# Reading the interface of a minibinder for Blc

The surface covered here is a patchwork of helices, strands and loops on Blc, an outer membrane lipoprotein from Pseudomonadota. The binder is a helical protein of 94 residues.

Target sequence: MTGAARMFPGIRVALLATAGGLMLAGCTGAPSGVDPVEGFDADRYMGEWYSVKRLDHRFERGLTDVSAEYWSREDGRVGVRNHGYDPDAGEWQEIEGTARFQGEPEVASLTVTFTWPIRGGYHVIALDEAEYQWAMVSGPTRGYLWILSREPDLEQVVLDDLIQKAGALGFEVEELQRVEHGVAPSR

Starting binder: GNYSFFEFLMKNLSEEEFVEFMNEQFQEYFEEMREEIKNGEMSASDLRFTMAESENHMKEFMEKYGKDEEMRKVLVYYYATMMSEFQELLKELQ

Predicted starting complex, target first:
């Protein structure tokens, strides 16, 4: 109760607030009952992906023109570059990171790192296996979901099917928000 | 560069939210490392190398953000906590 409190009073309070515990175990794995796709071809997945819909979370809230670029690195990891436009600030935001497969590369389950020591789970849970034109990605909990497309739009029939799949998996699909594109000036 | 997400967090979170988030991230980081040790996937040599790399990261954070008094206090706390965790893991491997 006592010695650590003297060094960092504010941090002690924060540590007590986070001691709730359950969110700390298995933090890069997929949510229970949410399986990543198998037969994954990482080379076909590389390139640019636009966010079409997402469960809104603090770190992307208010951003438009959200996209990601992935590429294969010589060390076997995946390079990651995310973009988003903040229309209130009139600025692009960009972040670079890396991802590594948690197991065999044919299972679409990765750990993403943008800034040490922060790590996130990235699990492709639905994928256009024929042409790799759309995907649905889960984070480490059901609070993180993205619907991605090679174009900044997606056919409504496909989108509706993905939303229905996410709902069946227990995601809060009524909270999905469309990501606006074409808001930002050219880069 | 490599710290643009860290800067995003500092811009968009309150101090309390930032500390809570970072506490969770460090706990997850060390929990995964404990699993690697438990599974025999990390040697004492690997752990010492990881510890040295982590110290370099903290030095870079301190150099970049340590001029702000409140951030310096937070970084000092995380450095001490991180080093204590590494020392405990090294004892477990011996």
């Amino acid at each position: 109760m006592t010695g650590a409190a003297r060094m960092f009073p504010g941090i002690r309070v924060a540590l007590l607030a986070t001691a709730g515990g359950l969110m700390l175990a298995g933090c890069t794995g997929a949510p229970s009952g949410v399986d990543p796709v198998e037969g994954f071809d990482a080379d076909r997945y590389m390139g640019e992906w636009y966010s079409v819909k997402r469960l809104d979370h603090r770190f992307e809230r208010g951003l438009t023109d959200v996209s990601a670029e992935y590429w294969s690195r010589e060390d076997g990891r995946v390079g990651v570059r995310n973009h988003g436009y903040d229309p209130d600030a009139g600025e692009w935001q960009e972040i670079e990171g890396t991802a590594r497969f948690q197991g065999e590369p044919e299972v679409a389950s990765l750990t993403v790192t943008f800034t040490w020591p922060i790590r996130g789970g990235y699990h492709v849970i639905a994928l256009d296996e024929a042409e790799y034109q759309w995907a649905m990605v889960s984070g480490p909990t059901r609070g993180y979901l993205w619907i991605l497309s090679r174009e900044p739009d997606l056919e409504q029939v496909v989108l509706d099917d993905l939303i229905q799949k996410a709902g069946a998996l227990g995601f809060e699909v009524e909270e999905l928000q469309r990501v606006e594109h074409g808001v930002a000036p050219s880069r | 560069g490599n710290y643009s997400f860290f800067e995003f967090l500092m811009k968009n979170l309150s101090e309390e939210e930032f500390v809570e988030f970072m506490n969770e991230q460090f706990q997850e980081y060390f929990e995964e490392m404990r699993e690697e040790i438990k599974n025999g996937e990390m040697s004492a040599s690997d752990l010492r190398f990881t510890m040295a790399e982590s110290e370099n990261h903290m030095k870079e954070f301190m150099e970049k953000y340590g001029k702000d008094e409140e951030m310096r206090k937070v970084l000092v706390y995380y450095y001490a906590t991180m080093m204590s965790e590494f020392q405990e893991l090294l004892k477990e491997l011996q």

Nothing here is measured: all structures and outcomes are computed predictions. Each variant is built from and compared with the baseline, the best design so far. Residues belong to the binder unless marked as the target's.

## Helices 1 and 4 and their neighbors

Problem: Is the variant with F5Y, F6Q and Y77R a predicted improvement or regression in binding?

Solution: A regression, so the starting design remains the baseline. The changes add polarity to helices 1 and 4, but neither design docks reliably, leaving no contacts to explain the result.

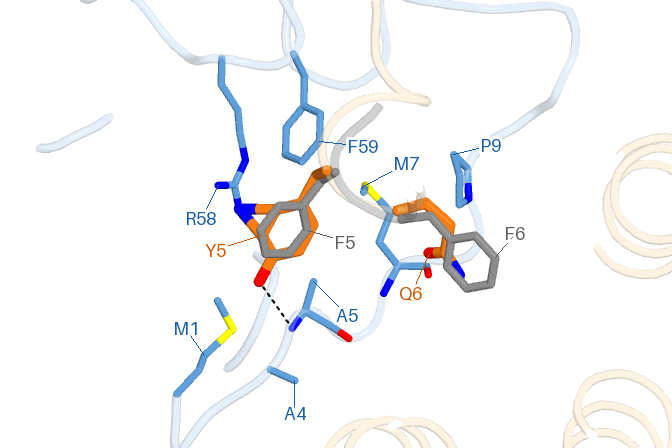
F5Y and F6Q near target M7, P9 and F59, with the old binder laid onto the new pose; old side chains are gray, new ones orange and target residues blue. Here and below, any dashes link polar atoms that lie close in one sampled model; the discussion ignores those that don't recur across predictions.

Problem: Does Y77W alone leave predicted binding better or worse?

Solution: Worse. Helix 4 gets a larger ring, but placement remains uncertain and the cause is unclear.

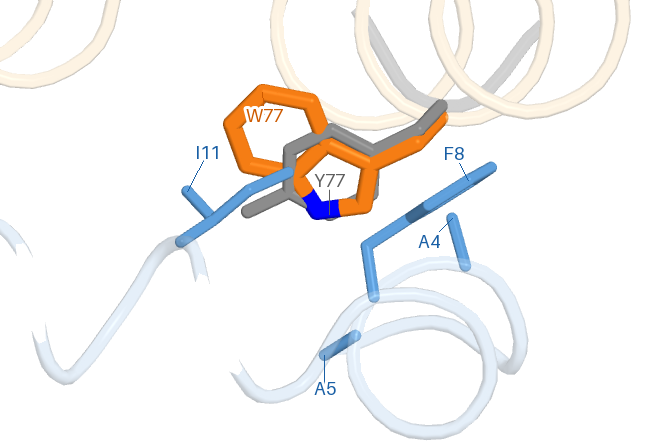
Y77W near target F8 and I11, with the old binder laid onto the new pose.

Problem: True or false: with F6I, N12R, E28D and E32D, predicted binding weakens?

Solution: False; it is far better, and this variant becomes the baseline. A well-defined pose appears. In helix 1, I6 rests against target T115. R12 hydrogen-bonds to the backbone of target F59 and R61, lies against target F59 and L63, and forms a salt bridge with target D86. In helix 2, D28 meets target G26 and D32 pairs with target R119. The complementary charges plausibly help, though the four changes cannot be credited separately.

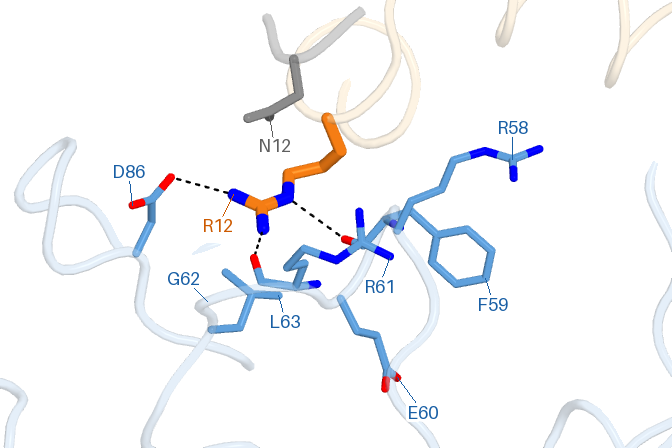
N12R beside target F59, R61, L63 and D86.

## Helix 2 and the helices around it

Problem: For modelled binding, is F18I an improvement or a regression?

Solution: A large regression. F18, in helix 2, lies against target F8, and with isoleucine the binder has no dependable pose. A shorter, branched side chain probably cannot replace that ring-to-ring contact.

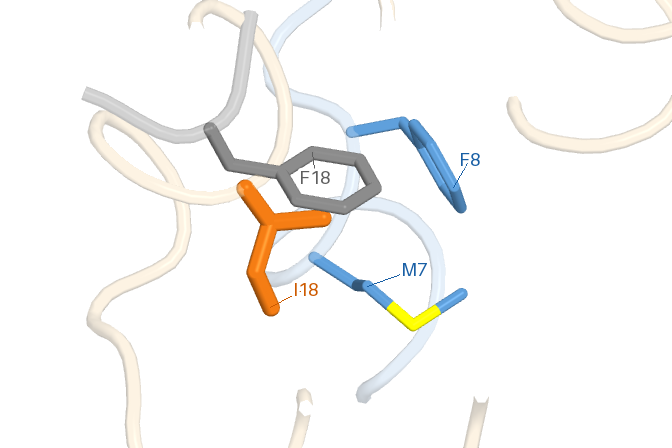
F18I beside target M7 and F8.

Problem: Do Q25L, F26V, Q27F and E70D leave expected binding better or worse?

Solution: Worse. Position 25 moves from target I118 to target P117, and the smaller V26 still meets target W116 and P117. Position 27 loses its hydrogen bond to the backbone of target T18, and position 70 its faint contact with target R12. The pose shifts, adding helix 2 contacts while S4, F5 and I6 lose theirs, apparently a poor trade.

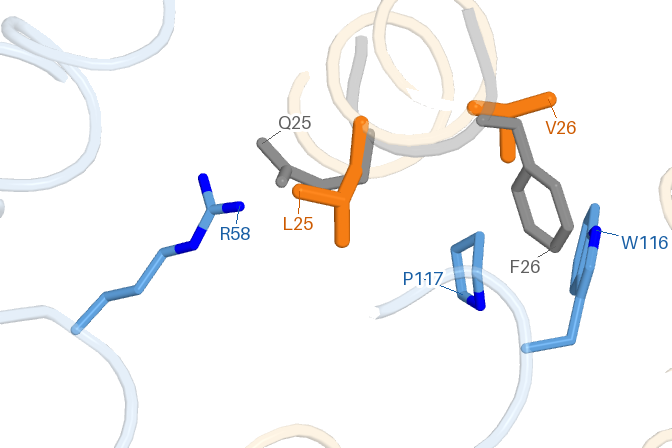
F26V and Q25L near target W116 and P117, with the old binder laid onto the new pose.

Problem: True or false: F5Y, E15R and N23L reduce predicted binding?

Solution: True, greatly. Y5 keeps phenylalanine's partners, target I95, F114 and I118, and adds target L22 and T115, but its hydroxyl may suit this greasy pocket poorly. R15 gives up contacts with target F8 and I11, while L23 only grazes target A4. In the shifted pose, S4 loses its hydrogen bond to the backbone of target E96, and binder F8 and L9 leave target F59.

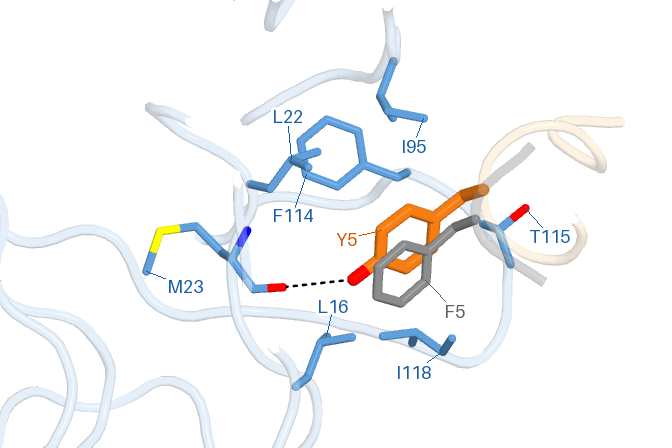
F5Y among target I95, F114 and I118, with the old binder laid onto the new pose.

Problem: Are M10W, D32L, S54W and H57Y together a predicted improvement or regression?

Solution: A large regression, with no trustworthy pose. Leucine cannot reproduce the salt bridge from D32 to target R119. Larger rings may also crowd target M7 and F8, where M10 sits, and target W116, which S54 and H57 touch. No single culprit is isolated.

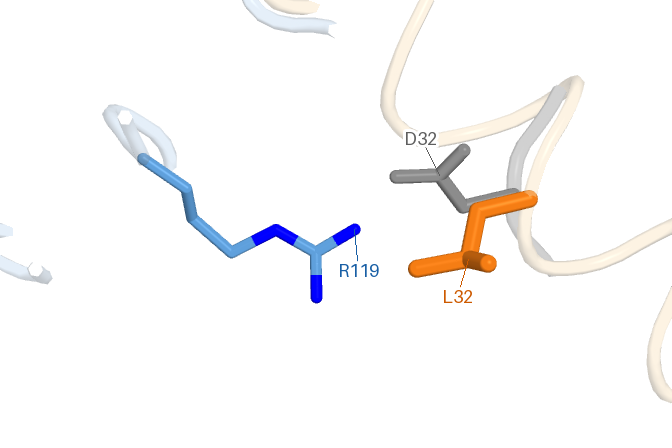
D32L near target R119, with the variant laid onto the earlier pose.

Problem: Is the binder expected to bind better or worse with Q25Y?

Solution: Far worse. Q25, in helix 2, lies against target I118, and tyrosine leaves the docking uncertain. Its long, rigid ring may not fit there.

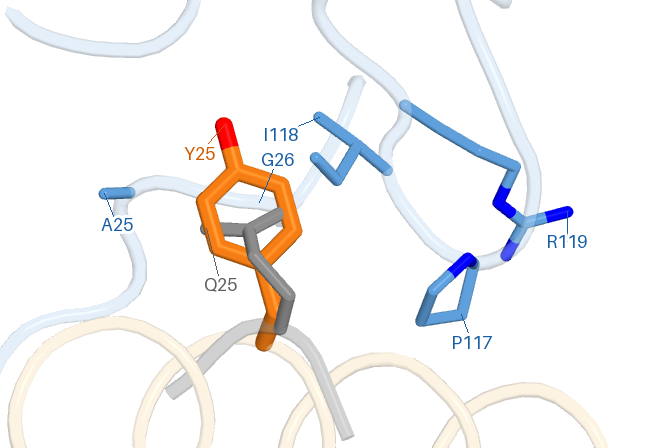
Q25Y near target P117, I118 and R119, with the variant laid onto the earlier pose.

## The end of helix 1 and the face of helix 4

Problem: True or false: R12Q, N23Q and K73I weaken modelled binding?

Solution: True. Q12 contacts target R58 in place of arginine's network with target F59, R61, L63 and D86. The pose shifts, pulling S4 from target E96 and binder F8 from target L63 and I95. Positions 23 and 73 make no lasting contact before or after, which casts suspicion on R12Q.

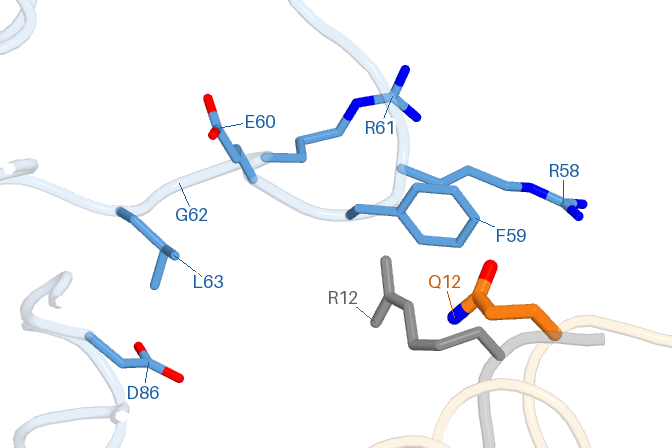
R12Q beside target R58, F59 and D86.

Problem: On the current baseline, is Y77W a predicted improvement or regression?

Solution: A regression. Y77 only brushes target L16, whereas W77 reaches target M7. However, the binder shifts, M10 leaves target M7, and N2 and S4 lose hydrogen bonds to the backbone of target E96. The new contact seems to cost more than it brings.

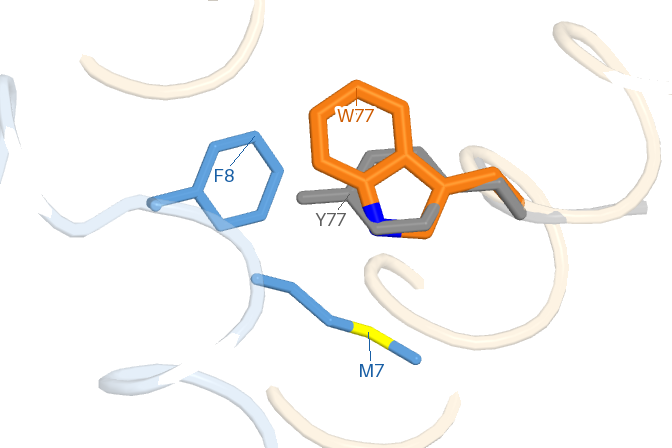
Y77W near target M7 and F8, with the old binder laid onto the new pose.

Problem: Does S14P make computed binding better or worse?

Solution: Worse. Neither residue holds a target contact, so contacts give no explanation. Proline may constrain the loop between helices 1 and 2 unfavorably.

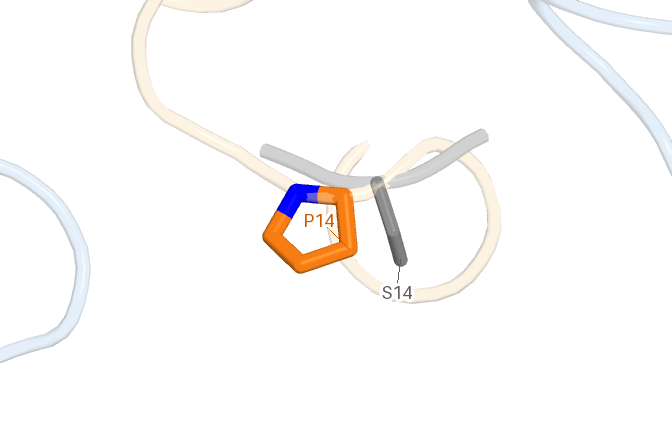
S14P, with the old binder laid onto the new pose and no target residue close enough to draw.

Problem: True or false: R12Q alone lowers predicted binding?

Solution: True. Q12 makes only a backbone hydrogen bond to target R58, and S4 and binder F8 lose the same contacts as in the earlier R12Q variant. Shorter and neutral, glutamine cannot form the salt bridge with target D86, which suggests that arginine's reach and charge help position helix 1.

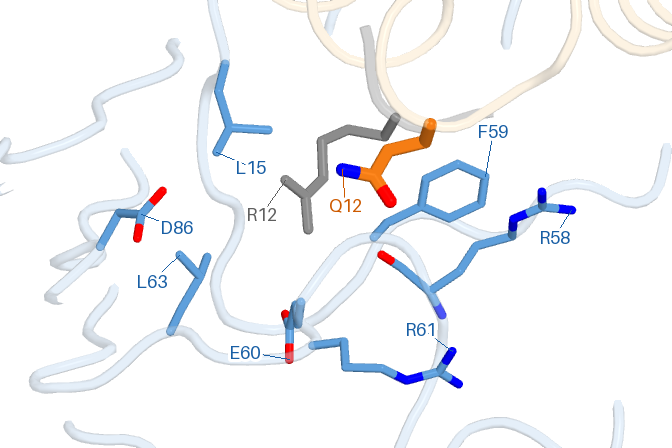
R12Q near target R58, F59, R61 and D86.

## Around the target stretch from F114 to R119

Problem: In predicted binding, are F18L, F61M, E70H and V74S an improvement or a regression?

Solution: A large regression, with no settled pose. Two rings disappear: F18 from target F8, and F61, in helix 3, from target W116. E70 has only a marginal contact with target R12 and V74 no stable one, so the rings are likelier causes, consistent with F18I.

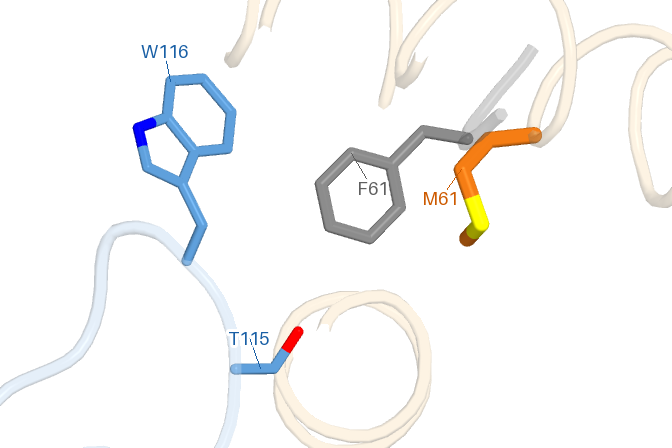
F61M near target T115 and W116, with the variant laid onto the earlier pose.

Problem: Does F5M leave expected binding better or worse?

Solution: Better, and it becomes the baseline. The pose shifts, yet M5 touches the same target I95, F114 and I118 as phenylalanine. The contacts alone do not explain the gain; flexible, nonpolar methionine may fit the pocket more comfortably.

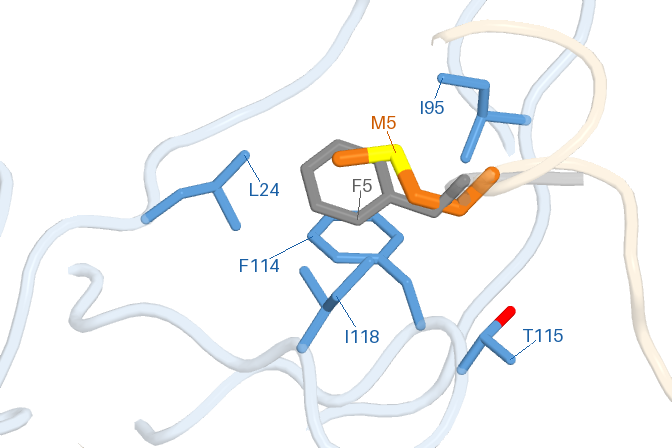
F5M among target I95, F114 and I118.

Problem: True or false: Y3L, Q25H and S54A weaken predicted binding?

Solution: False; it improves, and all three are carried forward. H25 keeps target I118 and adds target P117, perhaps because its compact ring fits where tyrosine's does not. Like their predecessors, L3 skims target T115 and A54 meets target W116. As the pose shifts, G1 hydrogen-bonds to target E96, Y29 reaches target R119 and F30 reaches target W116. N2 loses its bonds to target E96 and F114, and D32 its salt bridge. The credit belongs to the set.

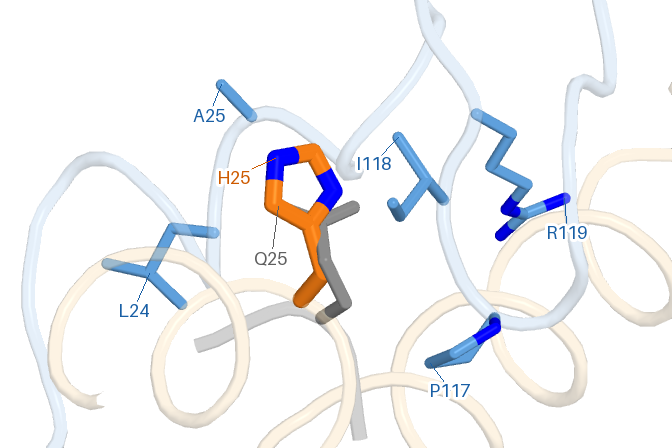
Q25H beside target P117, I118 and R119.

Problem: Is the variant with R12Q, F30R, E53L and F61V a modelled improvement or regression?

Solution: A large regression, without a credible pose. Besides giving up the R12 network, it removes rings from target W116 (F30) and T115 (F61). E53 touches target T113 and hydrogen-bonds to target T98, a bond leucine's side chain cannot make. Several losses probably add up.

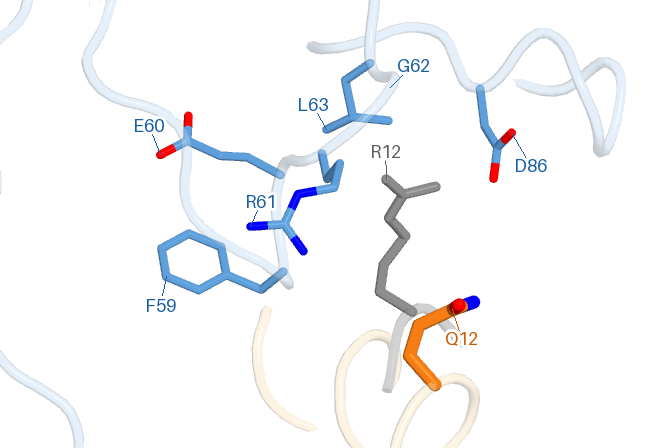
R12Q near target F59, R61 and D86, with the variant laid onto the earlier pose.

Problem: Do N2D, V74I and Y77K leave predicted binding better or worse?

Solution: Worse. D2 keeps the backbone hydrogen bond to target T115, I74 gains target L15 and L16, and position 77 stays clear of the target. Some contacts form elsewhere, but M10, H25 and D32 leave target M7, P117 and C27, respectively. This mixed exchange offers no clear cause.

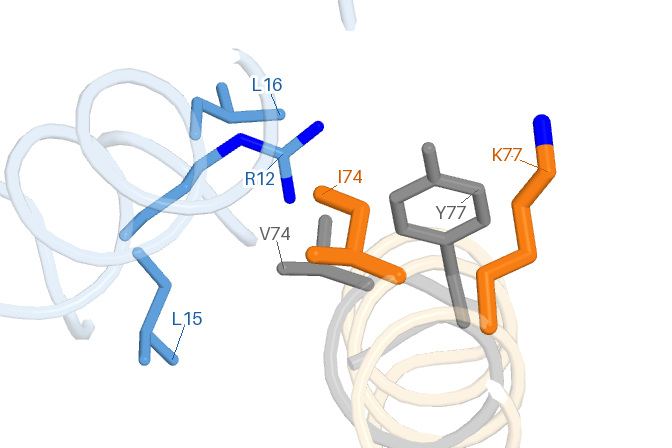
V74I and Y77K near target L15 and L16, with the old binder laid onto the new pose.

Problem: True or false: M5R, D46V and F86L reduce expected binding?

Solution: True, greatly, and docking becomes unreliable. Arginine puts a charge where M5 meets nonpolar target I95, F114 and I118. Valine cannot keep the salt bridges from D46, in helix 3, to target R77 and R100. Either could be costly, whereas F86 has only a glancing contact with target W116.

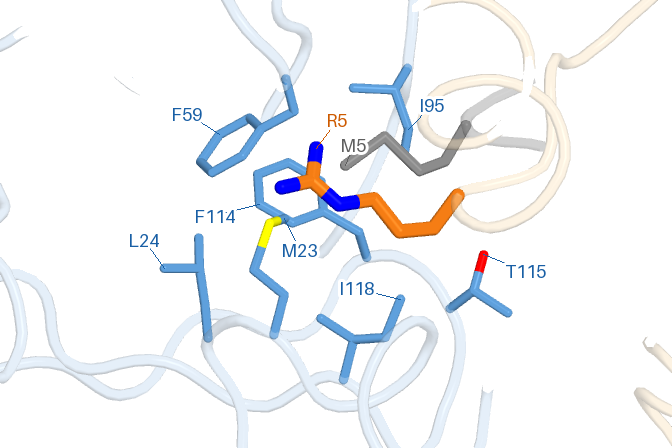
M5R near target I95, F114 and I118.

## What this target wants from a binder

The best design carries Y3L, F5M, F6I, N12R, Q25H, E28D, E32D and S54A. It is predicted to bind far better than the start, with a confidently modelled interface.

Final binder: GNLSMIEFLMKRLSEEEFVEFMNEHFQDYFEDMREEIKNGEMSASDLRFTMAEAENHMKEFMEKYGKDEEMRKVLVYYYATMMSEFQELLKELQ

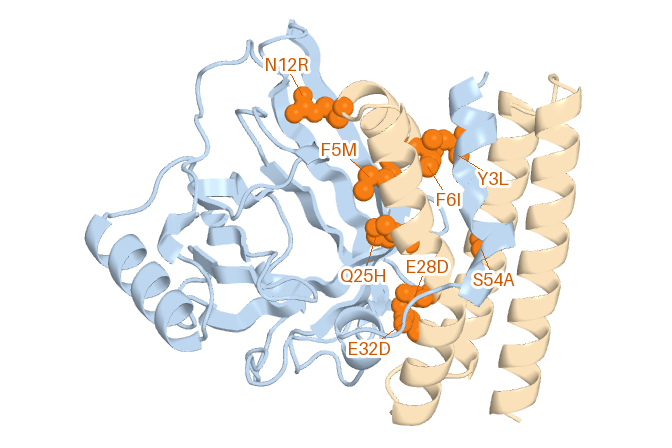
The whole final complex, with the target pale blue, the binder pale orange and side chains that differ from the start as orange spheres.

The predictions favor methionine at position 5 against target I95, F114 and I118, arginine at 12 to reach target D86 and the nearby backbone, and phenylalanine at 18, which now meets target M7. Single changes support all three.

With less direct evidence, they favor histidine at 25, a small residue at 54, and rings at 26, 29, 30, 57 and 61 around target T115 to P117. Acidic E36 and D46 complement target R77, R100 and R119, while E53 hydrogen-bonds to target T98.

The predictions disfavor tyrosine at 25, tryptophan at 77, proline at 14 and, more tentatively, polar or charged groups at 5. They also caution against adding contacts that pull helix 1 away from target F59, I95 and E96.